Side-chain replacements in an antibody against azo3464

The target was azo3464, a bacterial protein of the UPF0235 family, and the binder was an antibody Fv. Every structure and binding outcome described here came from computation, and none was measured in an experiment.

Target sequence: MADWVREAADGSLTLTLHIQPGARQTGFAGLHGEAMKIRLAAPPVDGKANAALCAFLADFCEVPKSAVTLVSGETSRAKRVRVETKTPGLAGRLRALG

Starting heavy and light chains: VH: QVQLVQSGAEVKKPGSSVKVSCKASGGSVSRLRLSWVRQAPGQGLEWMGWIQSKYVVKNYAQKFQGRVIITADESSNTAYMELNSLKSEDTAVYYCAKMGSRRDSDSSGDFVDVMGIWGQGTMVTVSS VL: DIVLTQTPLSLPVSLGDQASISCRSSQSLVDSYGYSFLHWYLQKPGQSPKLLIYKGSNRFSGVPDRFSGSGSGTDFTLKISRVEAEDLGVYFCSQDYHGKPITFGAGTKLELK

Co-folded model of the target and the binder:
């Protein structure tokens, strides 16, 4: 069972992602190894794909955009994103995607 | 607020397929996480799967994998559940149900994925 | 899949009685923060299921305070302090623990003696 969602002691979540930019529609695309694959409808331009990714995740998680930050993989398809919230059940909502 | 209205009862032959509709009002079908649950006569509830099409996600219960297709059509604001290769054991009432969201305006405002709003149900009878 | 075992399957009562329904899970439904992912539904005759209790003990909007949920870990209880006619029907427990497939108990029929 892939564990692309990790819960930190402070209640924040860290997501391990594999990103495919240039797609027609932004969406989840299932597990890719230990990561969740996301197809982005954004060009692979400095910062724009990363901003689109964080906005997509904020909308899905129902949190402010400021609560979603890129932790690693700024120029890589292998990315880690932090979601800062103590909302019960969010980890389960995300894990249900795999 | 959100309402779910399902298509009418159907009588089907074994081996055929059924496609049940669930029309949403008071909200966009693509943003809702909608579950499908069935109940054979006199029996308990059985979860079949869910869809949340805005984010390109769906999940099927293992029992129905390969036989069930859950979709949503944004233009008609309607979700569908199609069950193929019907058997007499598939005779049941089929429900769509909306799962809760933090953005809901009702009292289910906790971030809890529970089925708080249910359609009226659709009876599907499979008989030879 | 997580198995939920309800007892009893049939619970005959008189109006005004206290009723107690048990739901036992094949594994813990409590996360590391203490939240329970066990919920209770009532299905009245001829109707769709309706949510009563979510996350173990929280009453859903419009649910009378004679309904209470309790328990933790693998053992959960729904209590009705004074049964009224509108409470008759089938009660189901359900779980959605950590994105696992949603499952239901077999149901408990609350009916008049």
């Amino acid at each position: 069972m892939a564990d692309w969602v990790r819960e930190a002691a402070d209640g924040s979540l860290t997501l391990t992602l594999h990103i495919q930019p240039g797609a027609r529609q932004t969406g989840f695309a299932g597990l890719h190894g230990e990561a969740m694959k996301i197809r982005l409808a954004a060009p692979p331009v400095d910062g724009k794909a990363n901003a689109a990714l964080c906005a997509f995740l904020a909308d899905f998680c129902e949190v402010p955009k400021s609560a979603v930050t890129l932790v690693s993989g700024e120029t890589s398809r292998a990315k880690r994103v932090r979601v800062e919230t103590k909302t019960p059940g969010l980890a389960g909502r995300l894990r249900a995607l795999g | 607020q959100v309402q779910l209205v399902q298509s009418g009862a159907e009588v089907k032959k074994p081996g055929s397929s059924v496609k049940v509709s669930c029309k949403a009002s008071g909200g966009s079908v693509s943003r809702l996480r909608l579950s499908w649950v069935r109940q054979a006569p006199g029996q308990g509830l059985e979860w079949m799967g869910w869809i949340q099409s805005k984010y390109v996600v769906k999940n099927y219960a293992q029992k129905f994998q390969g036989r069930v297709i859950i979709t949503a059509d944004e233009s008609s604001n309607t979700a569908y559940m199609e069950l193929n290769s019907l058997k007499s054991e598939d005779t049941a009432v089929y429900y769509c149900a909306k799962m809760g969201s933090r953005r809901d305006s009702d009292s289910s405002g906790d971030f809890v994925d529970v089925m708080g709003i249910w359609g009226q149900g659709t009876m599907v009878t499979v008989s030879s | 899949d997580i198995v939920l075992t309800q007892t009893p399957l049939s619970l005959p009562v008189s109006l005004g009685d206290q009723a107690s329904i048990s739901c036992r899970s094949s594994q813990s439904l409590v996360d590391s923060y203490g939240y329970s992912f066990l919920h209770w539904y009532l299905q009245k005759p001829g109707q769709s299921p309706k949510l009563l209790i979510y996350k173990g003990s929280n009453r859903f909007s419009g649910v009378p305070d004679r309904f209470s949920g309790s328990g933790s870990g693998t053992d959960f209880t729904l209590k009705i302090s004074r049964v009224e006619a509108e409470d008759l029907g089938v009660y189901f427990c359900s779980q959605d623990y950590h994105g696992k497939p949603i499952t239901f108990g077999a149901g408990t029929k609350l009916e008049l003696k």

Numbering runs sequentially along each chain, without an antibody scheme. Antibody residues are marked heavy or light, and all others belong to the target.

The site included a hydrophobic patch of Phe28, Phe56, Phe60 and Leu97, with acidic Asp59 and Glu62 nearby. A loop containing Thr87 and Pro88 led into a helix bearing Arg93, Arg95 and Ala96. In the starting model, CDR-H2 covered the patch, CDR-H3 reached Glu62 and Arg93, and CDR-L1 lay against the loop. Each variant was made from the reference, the best design so far, and compared with it.

Heavy R102V/F111Y came out far behind the starting design in the prediction. In CDR-H3, heavy Arg102 had hydrogen bonded to Glu62 and Thr87, and heavy Phe111 had rested against both. Valine has no polar side-chain groups, and tyrosine adds a hydroxyl that needs accommodating. The variant had no reliable pose, and the two effects could not be separated.

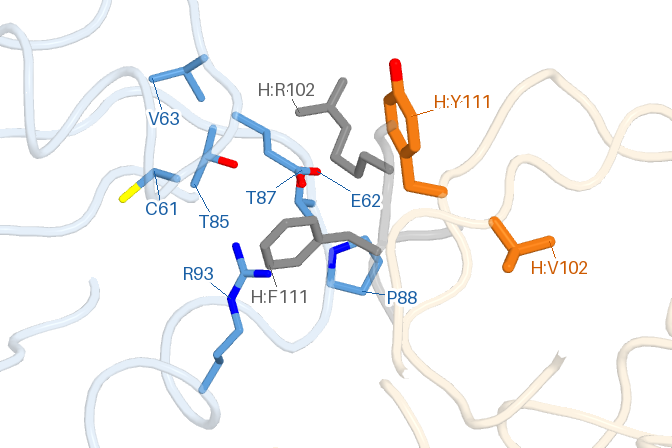
Heavy R102V/F111Y near Glu62, Thr87 and Pro88, with old side chains gray, new ones orange and target residues blue. These views use one predicted model apiece and draw its polar contacts as dashes; only those that persist from model to model count as bonds in the text.

Heavy Y55F, in CDR-H2, came out ahead in the prediction. The tyrosine had packed against Phe28, Phe56, Asp59 and Phe60, with a backbone hydrogen bond to Phe28. Phenylalanine kept all this but lacked tyrosine's hydrogen bond to Asp59, and heavy Lys54 lost its salt bridge to that residue. Burying a hydroxyl in such hydrophobic surroundings may have cost more than its bond repaid. This variant became the reference.

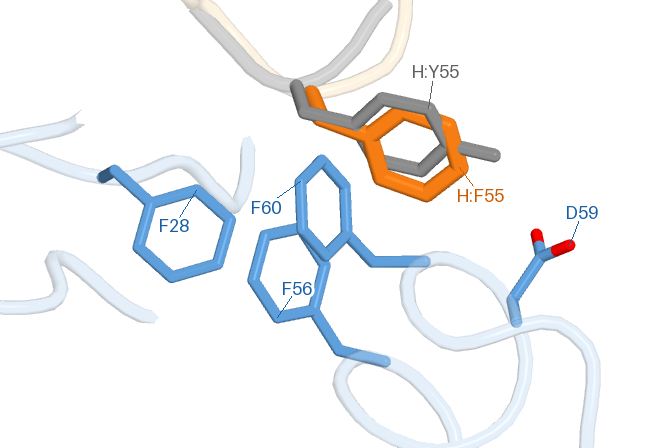
Heavy Y55F among Phe28, Phe56, Asp59 and Phe60.

With light Y35F, the prediction stayed level. Either ring at this CDR-L1 position lay against Pro88, suggesting that the hydroxyl added little. Heavy Trp50 lost contact with Leu97 and heavy Asn59 lost its bond to the Ala96 backbone, without evident net cost. The reference was kept.

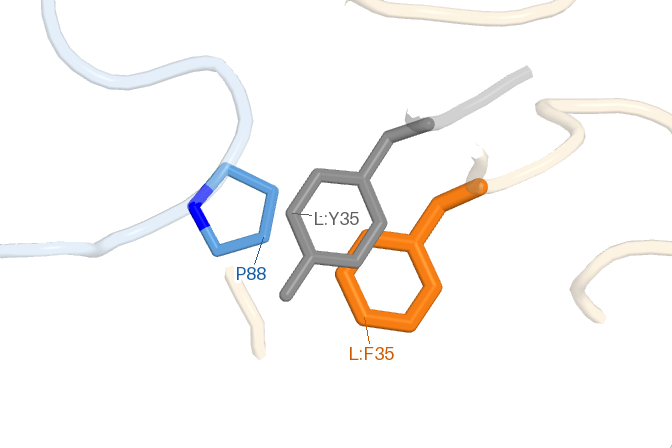
Light Y35F beside Pro88.

Heavy F55M/light Y35N fell far behind in the prediction. The pair removed two aromatic rings, one from the phenylalanine cluster and one from Pro88. Flexible methionine and small, polar asparagine may be poor substitutes for flat packing surfaces, but no dependable pose emerged, and neither could be blamed alone.

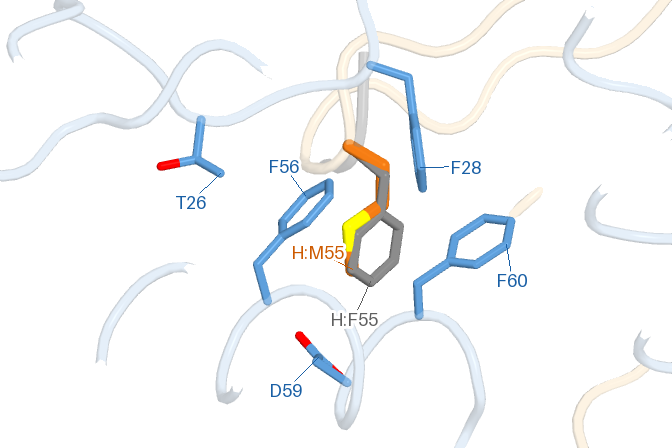
Heavy F55M with Phe28, Phe56, Asp59 and Phe60.

The prediction put heavy F55Y/G100R behind the reference. The restored tyrosine bonded to Asp59 again. In CDR-H3, heavy Gly100 had made no steady contact, and the arginine only grazed the like-charged Arg93. Heavy Phe111 gained packing while CDR-L1 lost some. The result agreed with the earlier preference for phenylalanine, leaving the arginine's share unknown.

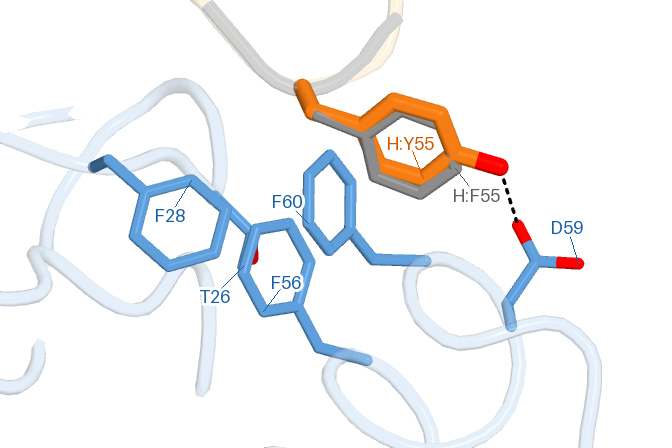
Heavy F55Y with Phe28, Phe56, Asp59 and Phe60.

Heavy R33V, in CDR-H1, also finished behind in the prediction. Heavy Arg33 had lain against Arg93 despite their shared charge, whereas valine hardly reached it. New CDR-H3 contacts with Glu62, Pro88 and Arg93 did not compensate. Arginines can stack against each other, so the lost packing may have outweighed any relief from repulsion.

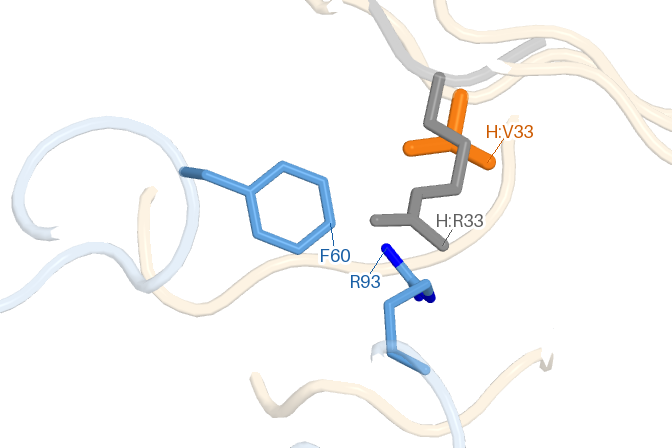
Heavy R33V near Phe60 and Arg93.

For heavy V56S, the predicted result was about even. The CDR-H2 valine had touched Gln25 and Gly27, while serine touched only Gly27, and heavy Ser53 lost a backbone hydrogen bond to Gln25. These contacts with Gln25 apparently counted for little. The reference remained unchanged.

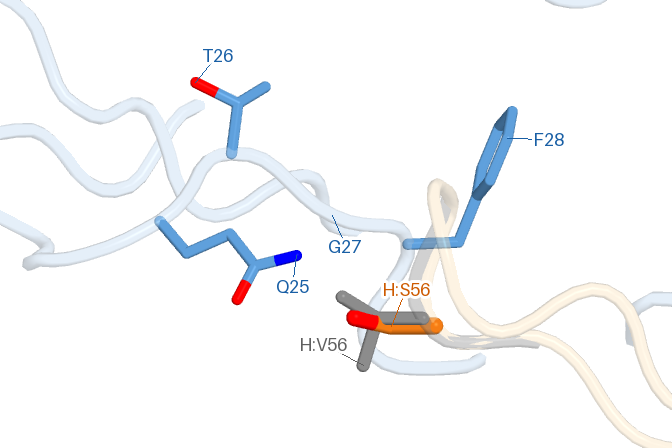
Heavy V56S beside Gln25 and Gly27.

Light H98Q, in CDR-L3, moved ahead in the prediction. Histidine had only brushed Gly92, whereas glutamine formed a hydrogen bond to Arg95. Its flexible side chain ends in an amide whose oxygen suits an arginine's donors, which plausibly explained the gain. The new reference carried heavy Y55F and light H98Q.

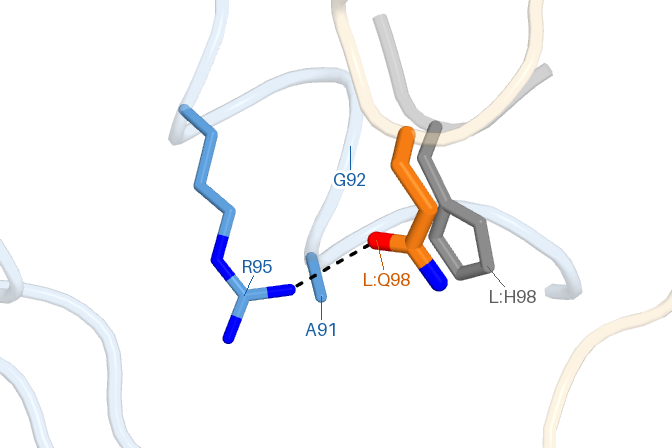
Light H98Q near Gly92 and Arg95.

Heavy R102N came out behind in the prediction. Arginine had packed and hydrogen bonded at Glu62 and Thr87, but asparagine held no lasting contact. Its neighbours heavy Ser101 and heavy Arg103 lost hydrogen bonds too, although heavy Lys54 regained its salt bridge to Asp59. A long, positive side chain seemed to help hold CDR-H3 against this acidic region.

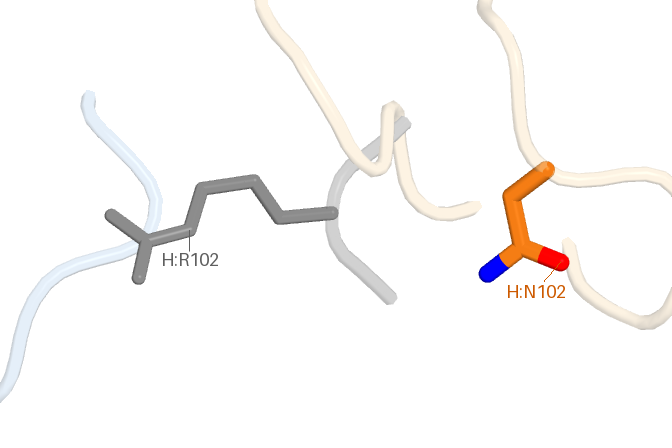
Heavy R102N, with the old binder laid onto the new pose and no target residue close enough to draw.

Heavy D113L likewise trailed the reference in the prediction. The CDR-H3 aspartate had formed a salt bridge with Arg93, and leucine found no steady partner. Packing at Thr87 and Pro88 also diminished. The likely cost was the removal of a countercharge from Arg93, which already had heavy Arg33 beside it.

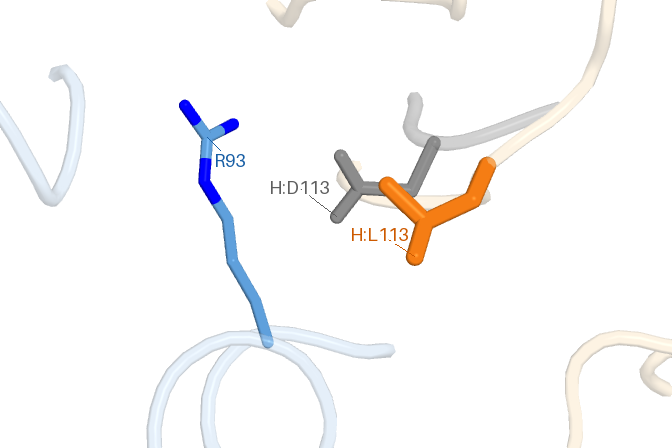
Heavy D113L near Arg93.

The prediction placed heavy R33N far behind. Asparagine is neutral and much shorter than the arginine that had rested on Arg93. With no trustworthy pose, its contacts could not be read. As with valine, removing the like charge with a short side chain brought no benefit.

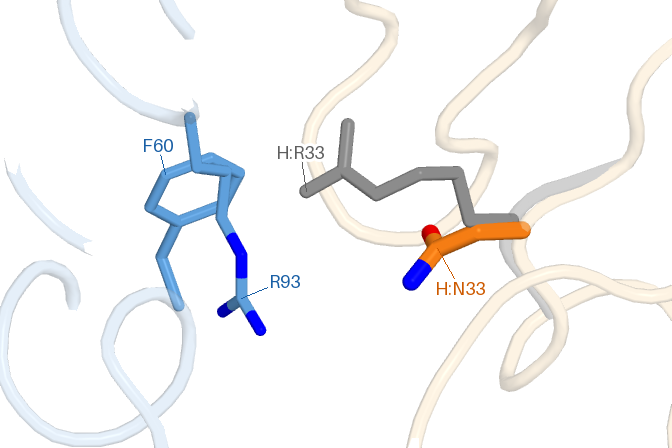
Heavy R33N laid onto the earlier design's pose, near Phe60 and Arg93.

Heavy R33K/light K55R drew level in the prediction and was not adopted. Heavy Lys33 kept a positive charge near Arg93 without arginine's packing. In CDR-L2, light Arg55 only skimmed Pro88, where lysine had packed, and heavy Trp50 lost contact with Leu97. Lost packing therefore seemed an incomplete explanation for the valine and asparagine results. Length or charge at heavy position 33 may have mattered, though the second replacement clouded the comparison.

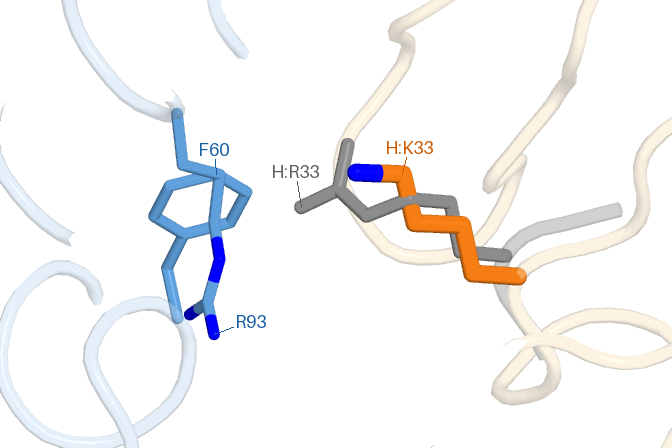
Heavy R33K near Phe60 and Arg93.

Heavy D113E/light Q98Y ended far behind in the prediction. Glutamate preserved the salt bridge to Arg93, while tyrosine traded the hydrogen bond to Arg95 for packing on Gly89 and Gly92. Heavy Phe111 gained contacts, but others at Gly11, Thr87 and Leu97 disappeared. Losing the Arg95 bond was a plausible cause, although the longer acid could also have displaced CDR-H3.

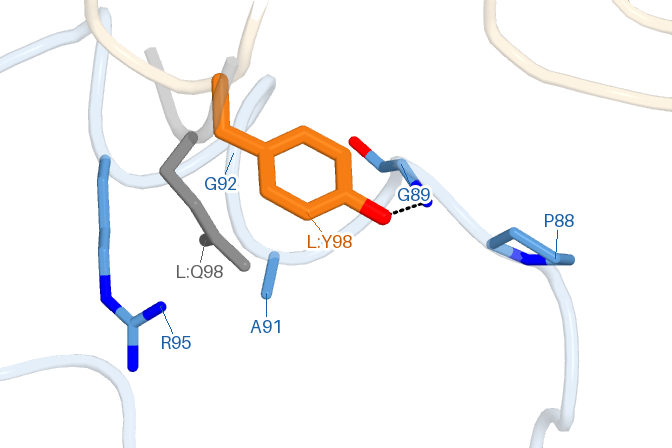
Light Q98Y near Gly89, Gly92 and Arg95.

Heavy V57L, in CDR-H2, came out far behind in the prediction. Leucine retained valine's packing on Phe28 and Leu97 and reached Phe60 as well. Elsewhere, heavy Arg103 lost its bond to the Asp59 backbone and heavy Val112 left Thr87. The extra bulk may have disturbed how the antibody sat, but the contacts did not explain so large a drop.

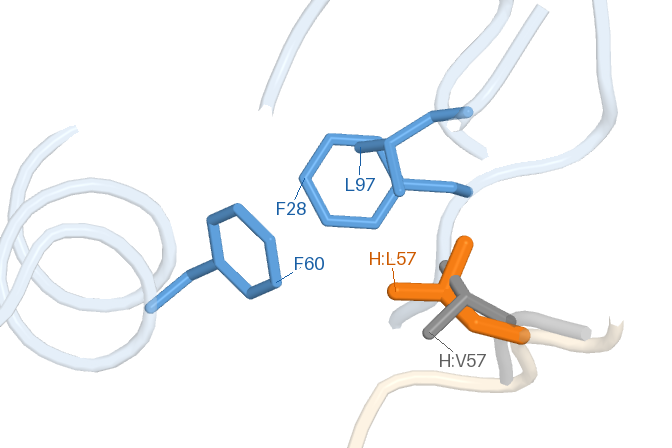
Heavy V57L among Phe28, Phe60 and Leu97.

With heavy S101R, the design slipped behind in the prediction. Serine had hydrogen bonded to Glu62, yet arginine made no stable contact despite its complementary charge. The pose shifted, and heavy Arg102 lost contacts with Glu62 and Thr87, while heavy Ser108 and heavy Phe111 picked up Glu62. A small hydrogen-bonding group apparently fitted better here than a third consecutive arginine.

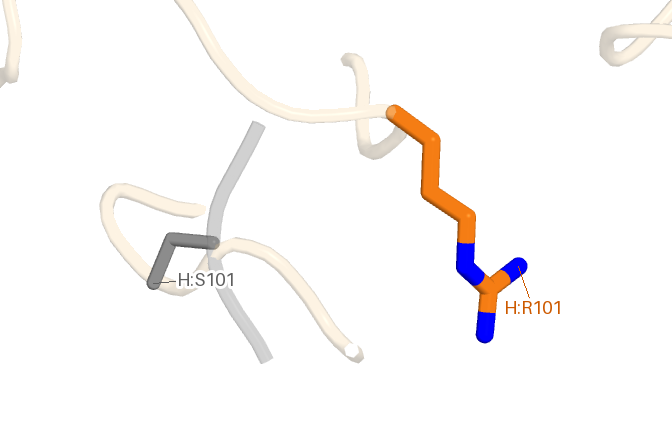
Heavy S101R, with the old binder laid onto the new pose and no target residue close enough to draw.

Heavy F55W landed far behind in the prediction. Tryptophan touched the same residues as phenylalanine and kept the backbone bond to Phe28. However, heavy Ser53 and heavy Lys54 lost backbone bonds to Gln25, and heavy Trp50 moved from Leu97 to Ala96. The larger ring may have crowded CDR-H2, since similar losses had been tolerated in other variants.

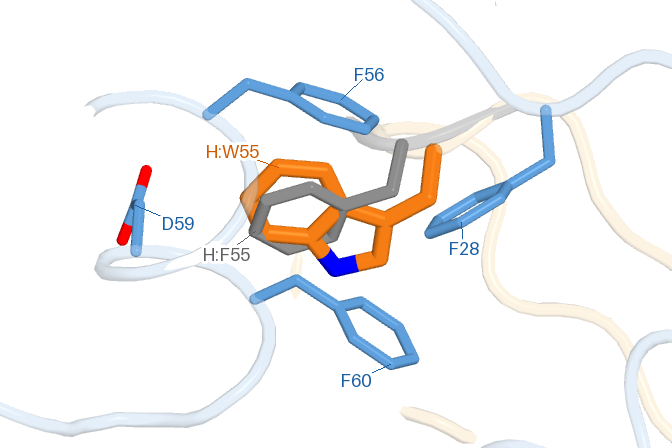
Heavy F55W among Phe28, Phe56, Asp59 and Phe60.

Heavy V57A/D110A came out ahead in the prediction. Heavy Ala57 made only slight contact with Phe28 and Leu97, where valine had packed. In CDR-H3, heavy Ala110 settled against Pro88, which aspartate had scarcely touched. Heavy Trp50 gained Ala96 and heavy Phe111 gained Glu62 and Thr87, while heavy Val112, light Phe37 and light Lys55 lost contacts. Less bulk at the patch or a nonpolar neighbour for proline could have helped, but neither was tested alone. Both replacements joined the reference.

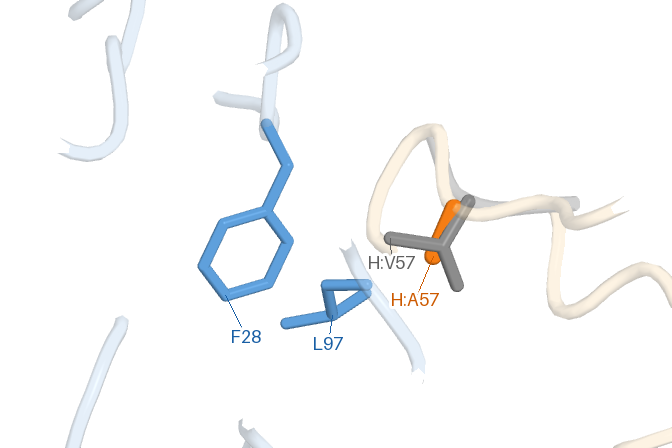
Heavy V57A near Phe28 and Leu97.

Heavy F55A/light G99F dropped far behind in the prediction. Alanine kept the backbone bond to Phe28 and some contact with the three phenylalanines, but lost Asp59 and offered much less surface. In CDR-L3, glycine had lightly touched Gly92, Arg95 and Ala96. Its replacement packed on Arg95, and light Gln98 lost its bond there. An underfilled patch, the broken bond or both could have been responsible.

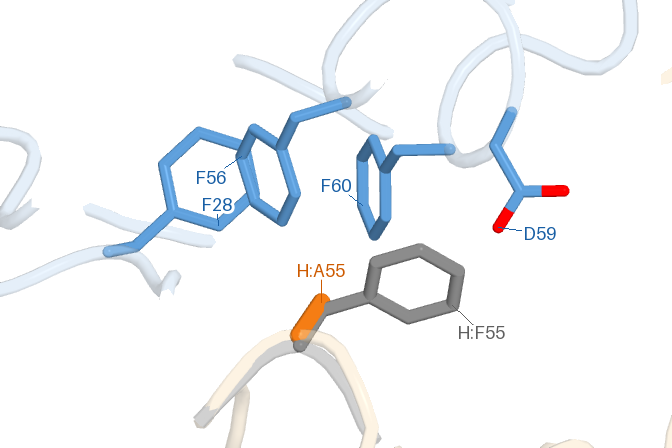
Heavy F55A among Phe28, Phe56, Asp59 and Phe60.

The best design overall carried heavy Y55F/V57A/D110A and light H98Q. It came out far ahead of the start in the prediction, with a confidently modelled interface.

Final heavy and light chains: VH: QVQLVQSGAEVKKPGSSVKVSCKASGGSVSRLRLSWVRQAPGQGLEWMGWIQSKFVAKNYAQKFQGRVIITADESSNTAYMELNSLKSEDTAVYYCAKMGSRRDSDSSGAFVDVMGIWGQGTMVTVSS VL: DIVLTQTPLSLPVSLGDQASISCRSSQSLVDSYGYSFLHWYLQKPGQSPKLLIYKGSNRFSGVPDRFSGSGSGTDFTLKISRVEAEDLGVYFCSQDYQGKPITFGAGTKLELK

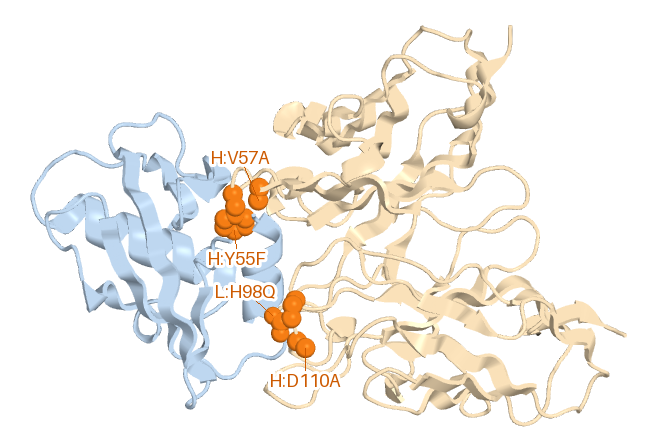
The final complex, with the target pale blue, the binder pale orange and side chains that differ from the start as orange spheres.

For this target, the predictions favored phenylalanine at heavy position 55, set among Phe28, Phe56 and Phe60, over tyrosine or tryptophan. They favored a small neighbour at heavy 57 and glutamine at light 98 to bond with Arg95. In CDR-H3, they favored serine at heavy 101 and arginine at heavy 102 facing Glu62, and aspartate at heavy 113 facing Arg93. The best model also placed heavy Ala110 against Pro88 and heavy Phe111 broadly across the surrounding loop, although neither position was varied alone.

Heavy position 56 tolerated serine, and light position 35 tolerated phenylalanine. The predictions argued against extra bulk at heavy 55, 57 or 101, and against shortening the long, positive side chains at heavy 33 and 102, even where a like charge stood nearby.